# Antibody Fv substitutions against ribosomal protein uL23

The target is large ribosomal subunit protein uL23 from Planctomycetota.

Target sequence: MDDYNIIIRPLITEQGMHFANVKGAYSFEVNKRANKTQIKNAVERIYNVKVQKVRTANRKGKYRRKGRNYGMTPSWKKAVVVLDPDFHIDLF

Starting Fv, numbered sequentially along each chain: VH: EVQLVESGGGLVQPGGSLRLSCAASGFTFDDSGMDWVRQAPGKGLEWVADVNLYSGKIIYNQRFKGRFTLSVDRSKNTLYLQMNSLRAEDTAVYYCARGSLLIRARDYWGQGTLVTVSS VL: DIQMTQSPSSLSASVGDRVTITCKASQDVHYFLAWYQQKPGKAPKLLIYSIDSLQTGVPSRFSGSGSGTDFTLTISSLQPEDFATYYCQQGLKTPYTFGQGTKVEIK

All structures and binding changes here are computed predictions, not measurements.

## The heavy-chain loops and target His88–Asp90

Mutant 1 combines heavy-chain p.Tyr54Phe with light-chain p.Leu92Lys/p.Lys93Arg. Tyr54 rests against target His88, Leu92 grazes target Tyr4, and Lys93 has no lasting contact. Predicted call: no difference, so the parent stays. Phe54 spreads across target Asp86, Phe87 and His88, Lys92 meets target Tyr4, and Arg93 stays unengaged. The wider contact brings no net gain.

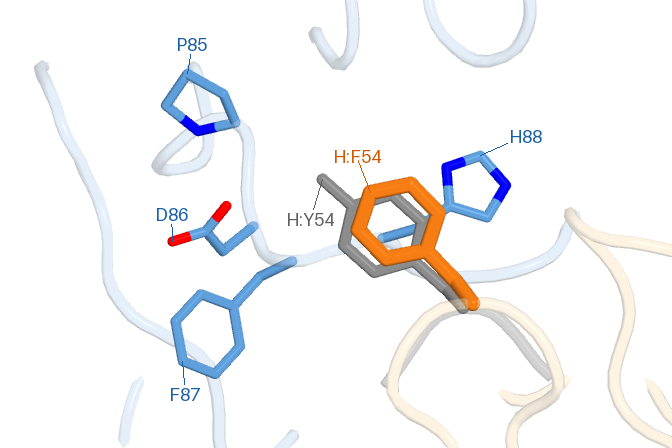
Heavy-chain p.Tyr54Phe near target Asp86–His88, with the old binder overlaid on the new pose: old side chain gray, new orange, target residues blue. Each close-up shows one of several predicted models, with close polar atoms joined by dashes; the text follows the consensus of the predictions, so the two can differ.

Mutant 2 is heavy-chain p.Asp31Lys/p.Leu101Thr. Asp31 only brushes target His88, as Leu101 does target Ile89 and Asp90. The predicted binding verdict is favorable, and this becomes the parent. The Lys31 backbone hydrogen-bonds to target His88. Thr101 settles against target Ile89 and Asp90, bonding to the latter through both backbone and side chain. A small hydroxyl residue plausibly suits that carboxylate, though either substitution could contribute.

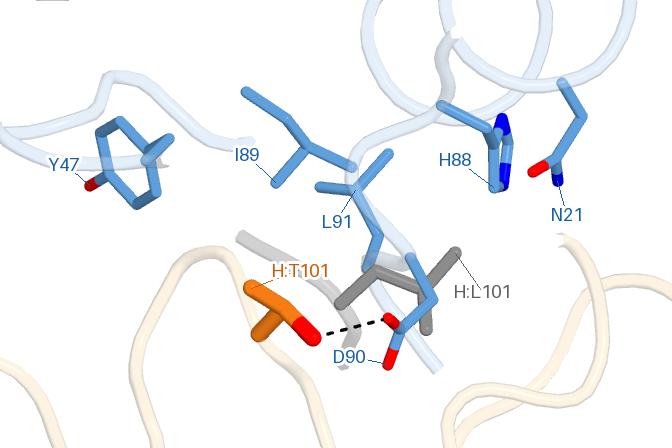
Heavy-chain p.Leu101Thr beside target Ile89 and Asp90.

Mutant 3 is heavy-chain p.Thr101Val/p.Leu102Arg. Thr101 holds target Asp90, while Leu102 sits among target Pro10, Ile12, Phe28, Tyr47, Ile89 and Leu91. With these in place, the binder is predicted to fall far below the parent. No reliable pose emerges. Losing the hydroxyl and putting a charge into a hydrophobic pocket are both likely costs.

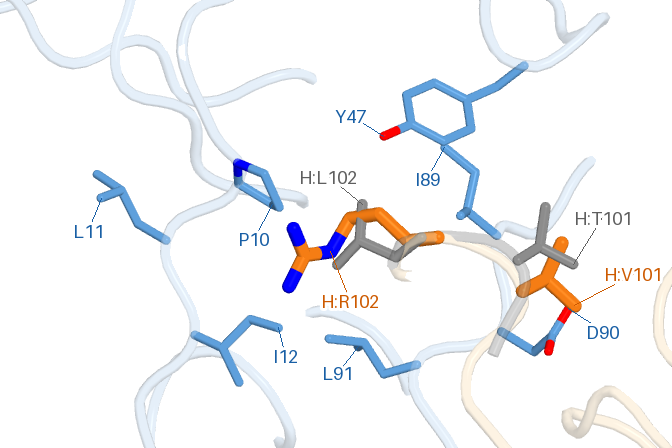
Heavy-chain p.Thr101Val/p.Leu102Arg overlaid on the parent's pose, near target Pro10, Ile12, Tyr47 and Asp90.

## CDR-H3 and its neighboring loops

Mutant 4 joins heavy-chain p.Arg98Leu/p.Arg104Met to light-chain p.Tyr31Phe. Arg98 touches target Phe92, Arg104 bonds to the target Ile46 backbone, and Tyr31 covers target Ile7–Pro10 while bonding to target Tyr47. Predicted call: worse. Leu98 keeps its contact and Phe31 reaches target Tyr4, but the bonds to target Ile46 and Tyr47 disappear. Methionine cannot replace arginine as a hydrogen-bond donor, which may explain part of the decline.

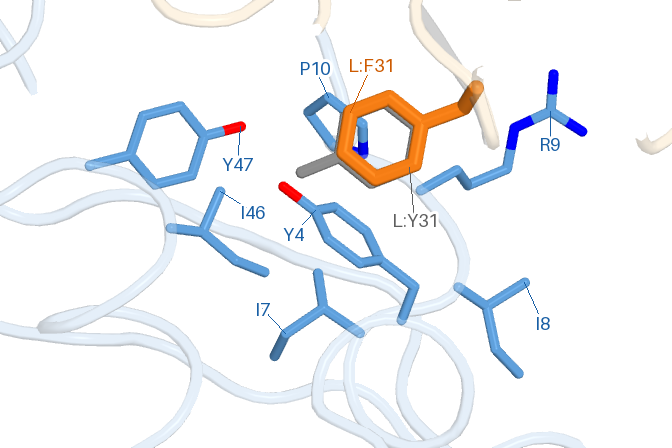
Light-chain p.Tyr31Phe near target Tyr4, Ile7–Pro10 and Tyr47.

Mutant 5 is heavy-chain p.Tyr54Arg/p.Ser100Asn. Tyr54 lies against target Phe87 and His88 and bonds to the target Pro85 backbone. Ser100 bonds to the backbone of target Asp90 and Leu91 and touches target Phe92. The computed binding verdict is unfavorable. Arg54 forms a salt bridge with target Asp90, but heavy-chain Gly33, Thr101 and Leu102 lose bonds to that residue, and Asn100 retains only target Leu91. The salt bridge may displace a more useful network.

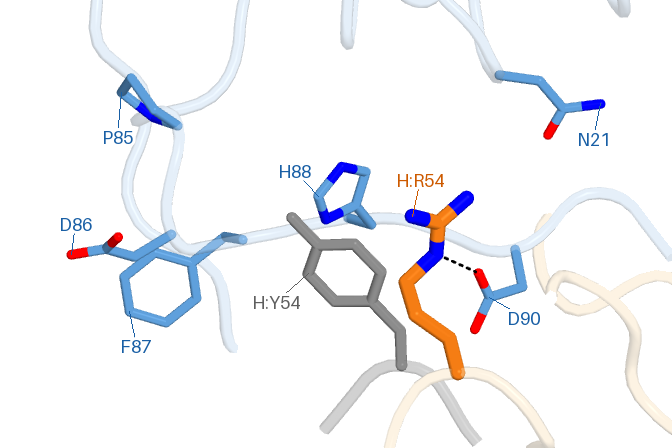
Heavy-chain p.Tyr54Arg near target Phe87, His88 and Asp90.

Mutant 6 is heavy-chain p.Gly33Tyr/p.Thr101Leu, at positions that both bond to target Asp90. With this pair, the binder is expected to underperform the parent. Each keeps a backbone bond, but the hydroxyl bond goes, as does the backbone pairing of heavy-chain Leu102 with target Asp90. Bulkier side chains probably fit this polar spot poorly.

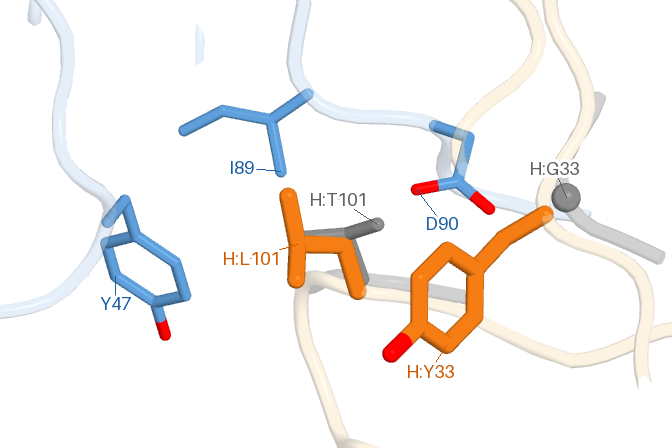
Heavy-chain p.Gly33Tyr/p.Thr101Leu around target Ile89 and Asp90.

Mutant 7 pairs heavy-chain p.Leu102Tyr with light-chain p.Tyr31Glu. Both original residues contact target Pro10 and Tyr47. Predicted call: far worse. The complex has no dependable arrangement. A hydroxyl inside the pocket and a carboxylate against a largely nonpolar patch could each be responsible.

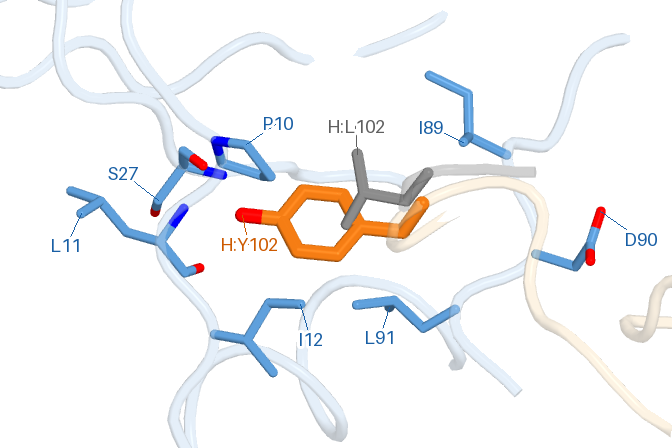
Heavy-chain p.Leu102Tyr overlaid on the parent's pose, near target Pro10, Ile12, Ile89 and Leu91.

Mutant 8 combines heavy-chain p.Gly33His/p.Asp107Leu with light-chain p.His30Trp. Gly33 bonds to target Asp90, Asp107 touches target Phe92, and His30 meets target Tyr4. The predicted verdict on binding is unfavorable. Leu107 keeps its contact, and Trp30 adds target Ile7 and Ile46. However, His33 hardly reaches target Asp90, and heavy-chain Thr101 loses its side-chain bond there as heavy-chain Arg98 gains a salt bridge. Disturbing that network seems to outweigh the added surface.

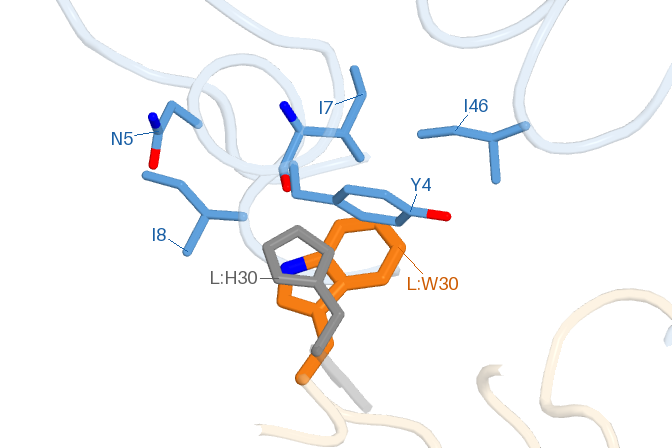
Light-chain p.His30Trp near target Tyr4, Ile7 and Ile46.

Mutant 9 is heavy-chain p.Gly99Lys/p.Ser100Asn. Gly99 skims target Asp90, and Ser100 engages target Asp90–Phe92. With these changes, the binder is predicted to match the parent, which stays. Lys99 remains peripheral, Asn100 touches only target Leu91, and heavy-chain Gly33 loses its bond. Those bonds look more dispensable than Thr101's.

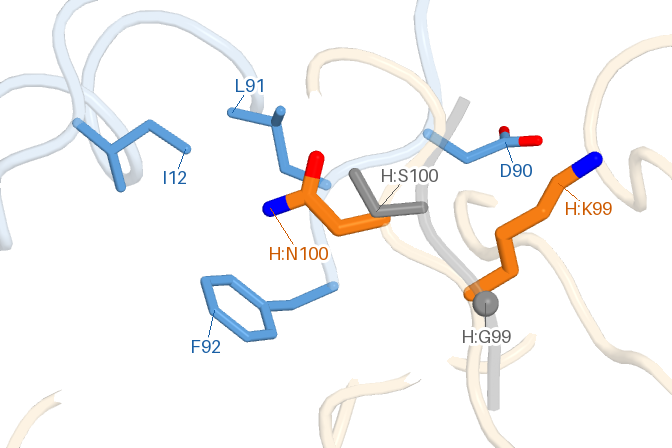
Heavy-chain p.Gly99Lys/p.Ser100Asn beside target Asp90–Phe92.

## The light chain and target Tyr4–Ile12

Mutant 10 is light-chain p.Tyr31Phe/p.Phe32Val. Tyr31 spans target Ile7–Pro10 and bonds to target Tyr47, while Phe32 contacts target Tyr4, Ile46 and Tyr47. Predicted call: no difference, and the parent is kept. Phe31 loses the bond but reaches target Tyr4, which Val32 only grazes. New CDR-H3 contacts with target Ile12, Tyr26 and Tyr47 may compensate.

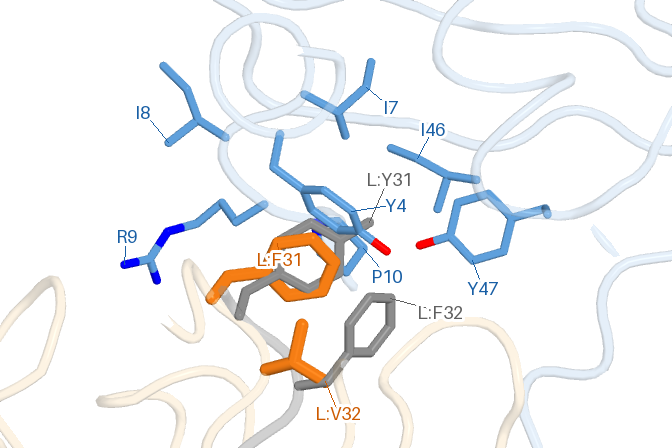
Light-chain p.Tyr31Phe/p.Phe32Val near target Tyr4, Pro10, Ile46 and Tyr47.

Mutant 11 is light-chain p.Tyr31Phe/p.Tyr49Phe. Tyr31 has the same contacts, and framework Tyr49 leans on target Ile12. The computed verdict is favorable, making this the parent. Phe31 lies against target Tyr4, Ile7 and Pro10, and Phe49 keeps target Ile12. Rings without hydroxyls may suit these nonpolar surfaces, and the bond to target Tyr47 appears unnecessary.

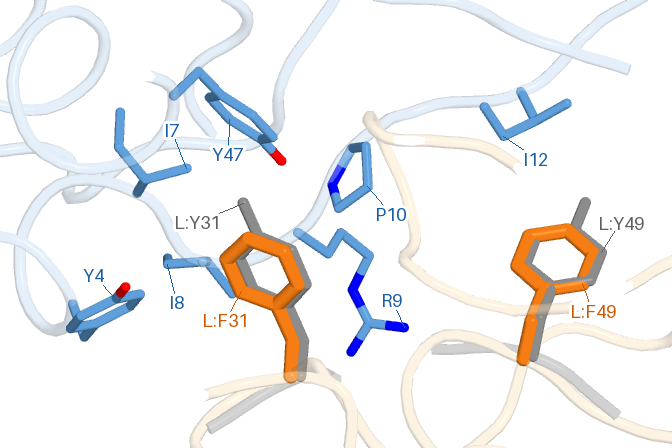
Light-chain p.Tyr31Phe/p.Tyr49Phe near target Tyr4, Ile7, Pro10 and Ile12.

## Where both chains meet the target

Mutant 12 pairs heavy-chain p.Leu102Phe with light-chain p.Phe31Met. Leu102 fills the hydrophobic pocket, and Phe31 touches target Tyr4, Ile7 and Pro10. With both in place, the binder is expected to equal the parent, which is retained. Phe102 preserves the pocket contacts and adds target Tyr26, while Met31 trades target Tyr4 for Arg9. The pocket apparently accepts a ring, suggesting that size alone does not explain mutant 7.

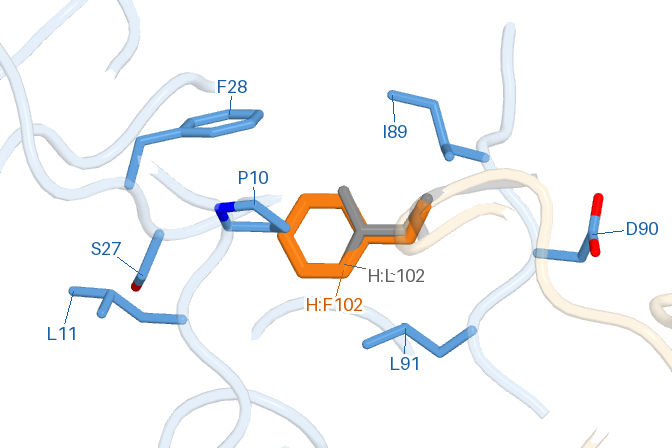
Heavy-chain p.Leu102Phe among target Pro10, Phe28, Ile89 and Leu91.

Mutant 13 is heavy-chain p.Tyr54Gln/p.Ile103Met. Tyr54 contacts target Pro85 and His88, and Ile103 touches target Phe92. Predicted call: worse. Gln54 bonds to target His88 but loses Pro85, while Met103 adds target Ile12. As in mutant 5, losing the ring at position 54 may be costly.

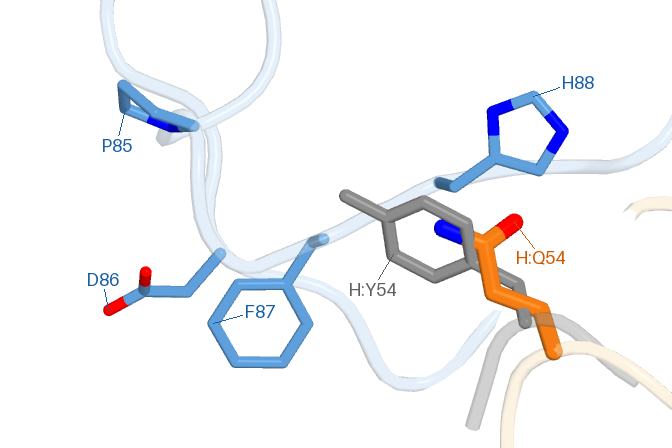
Heavy-chain p.Tyr54Gln beside target Pro85–His88.

Mutant 14 combines heavy-chain p.Lys57Arg with light-chain p.Phe31Tyr. Lys57 scarcely meets target Asn48, and Phe31 covers target Tyr4, Ile7 and Pro10. The modelled binding verdict is unfavorable. Arg57 stays marginal, while Tyr31 regains the bond to target Tyr47 and leaves target Tyr4. This points toward phenylalanine at position 31, without isolating it.

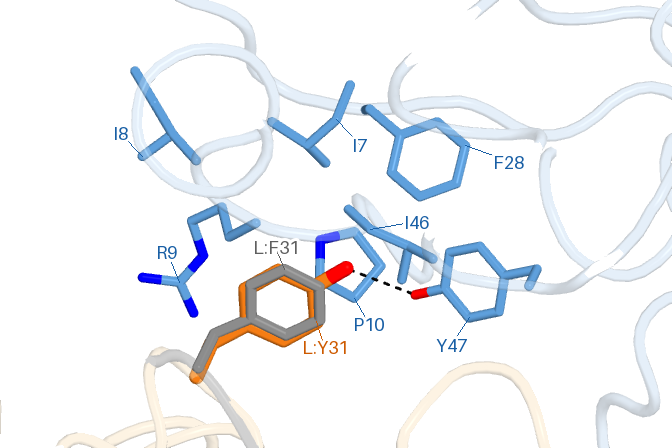
Light-chain p.Phe31Tyr near target Ile7–Pro10 and Tyr47.

Mutant 15 joins heavy-chain p.Asp107Ser to light-chain p.Leu92Trp. Asp107 rests against target Phe92, and Leu92 against target Tyr4. With these substitutions, the binder is predicted to trail the parent by far. Ser107 keeps only a faint contact and Trp92 no stable one. Heavy-chain Arg98 forms a salt bridge with target Asp90, while heavy-chain Thr101 loses its grip on target Ile89 and the Asp90 side chain. As in mutant 8, removing Asp107 may free Arg98 to compete for that carboxylate.

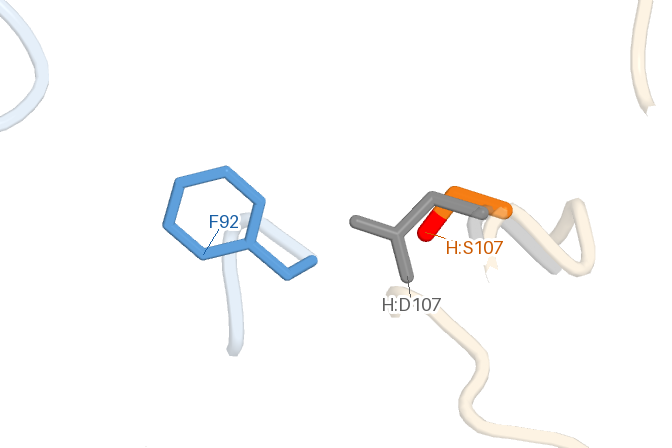
Heavy-chain p.Asp107Ser beside target Phe92.

Mutant 16 pairs heavy-chain p.Leu102Val with light-chain p.Phe49Ile. Leu102 occupies the pocket, and Phe49 touches target Ile12. Predicted call: worse. Ile49 keeps its contact, but the pose shifts. Val102 loses target Ile12, Phe28, Ile89 and Leu91, and several backbone bonds to target Asp90 vanish. Valine is probably too short for the pocket.

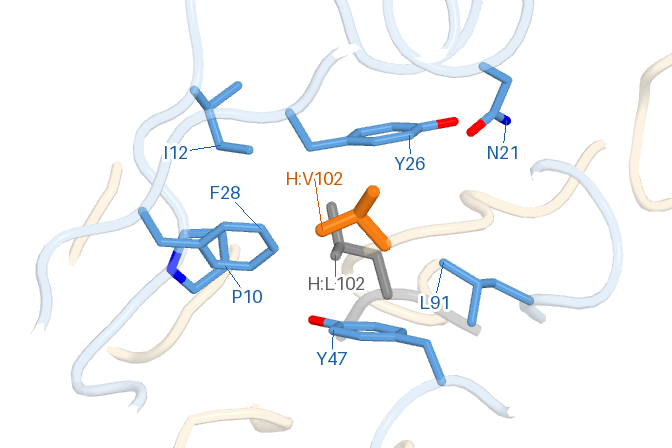
Heavy-chain p.Leu102Val near target Pro10, Tyr26, Phe28 and Tyr47.

Mutant 17 is heavy-chain p.Gly33Ser/p.Tyr54Phe/p.Ile103Val. Gly33 bonds to target Asp90 through its backbone, Tyr54 meets target Pro85 and His88, and Ile103 touches target Phe92. The predicted binding verdict is favorable, and these substitutions are kept. Ser33 adds a side-chain bond to target Asp90, Phe54 covers target Asp86–His88, and Val103 retains target Phe92. The small hydroxyl is a plausible contributor, although the effects are not separated.

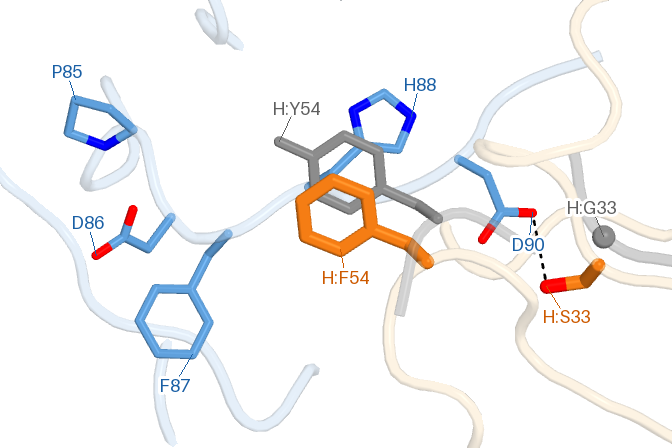
Heavy-chain p.Gly33Ser/p.Tyr54Phe near target Asp86–His88 and Asp90.

## The whole interface

Mutant 17 is the best design overall. It is predicted to bind far better than the start, with moderate confidence in its interface. It carries heavy-chain p.Asp31Lys/p.Gly33Ser/p.Tyr54Phe/p.Leu101Thr/p.Ile103Val and light-chain p.Tyr31Phe/p.Tyr49Phe.

Final sequence: VH: EVQLVESGGGLVQPGGSLRLSCAASGFTFDKSSMDWVRQAPGKGLEWVADVNLFSGKIIYNQRFKGRFTLSVDRSKNTLYLQMNSLRAEDTAVYYCARGSTLVRARDYWGQGTLVTVSS VL: DIQMTQSPSSLSASVGDRVTITCKASQDVHFFLAWYQQKPGKAPKLLIFSIDSLQTGVPSRFSGSGSGTDFTLTISSLQPEDFATYYCQQGLKTPYTFGQGTKVEIK

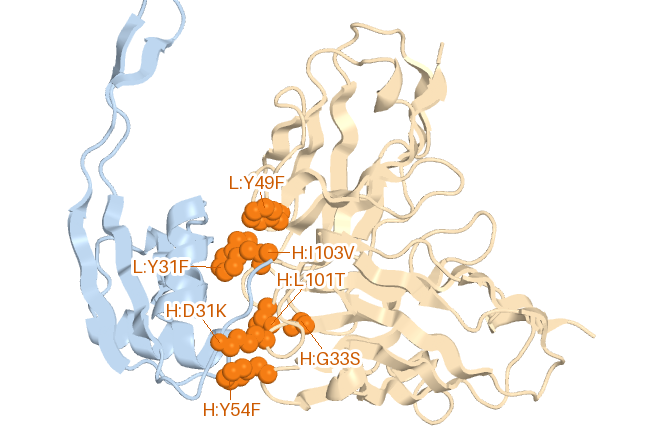
The final complex, target pale blue and binder pale orange, with side chains that differ from the start as orange spheres.

The predictions favor a hydrophobic anchor beside a polar network. Heavy-chain position 102 suits leucine or phenylalanine, filling the pocket formed by target Pro10, Ile12, Phe28, Tyr47, Ile89 and Leu91. Target Asp90 suits small hydroxyl residues, heavy-chain Ser33 and Thr101, supported by backbone bonds. Around this core, phenylalanine is favored at heavy-chain 54 against target Asp86–His88, at light-chain 31 against target Tyr4 and Ile7–Pro10, and at light-chain 49 against target Ile12.

The predictions disfavor charged, polar or short side chains in the pocket, bulk at heavy-chain 33 and 101, and replacement of heavy-chain Asp107. New arginine salt bridges to target Asp90 appear only in poorer mutants, alongside loss of the Thr101 side-chain bond. Because every mutant combines substitutions, these preferences for individual positions remain inferences.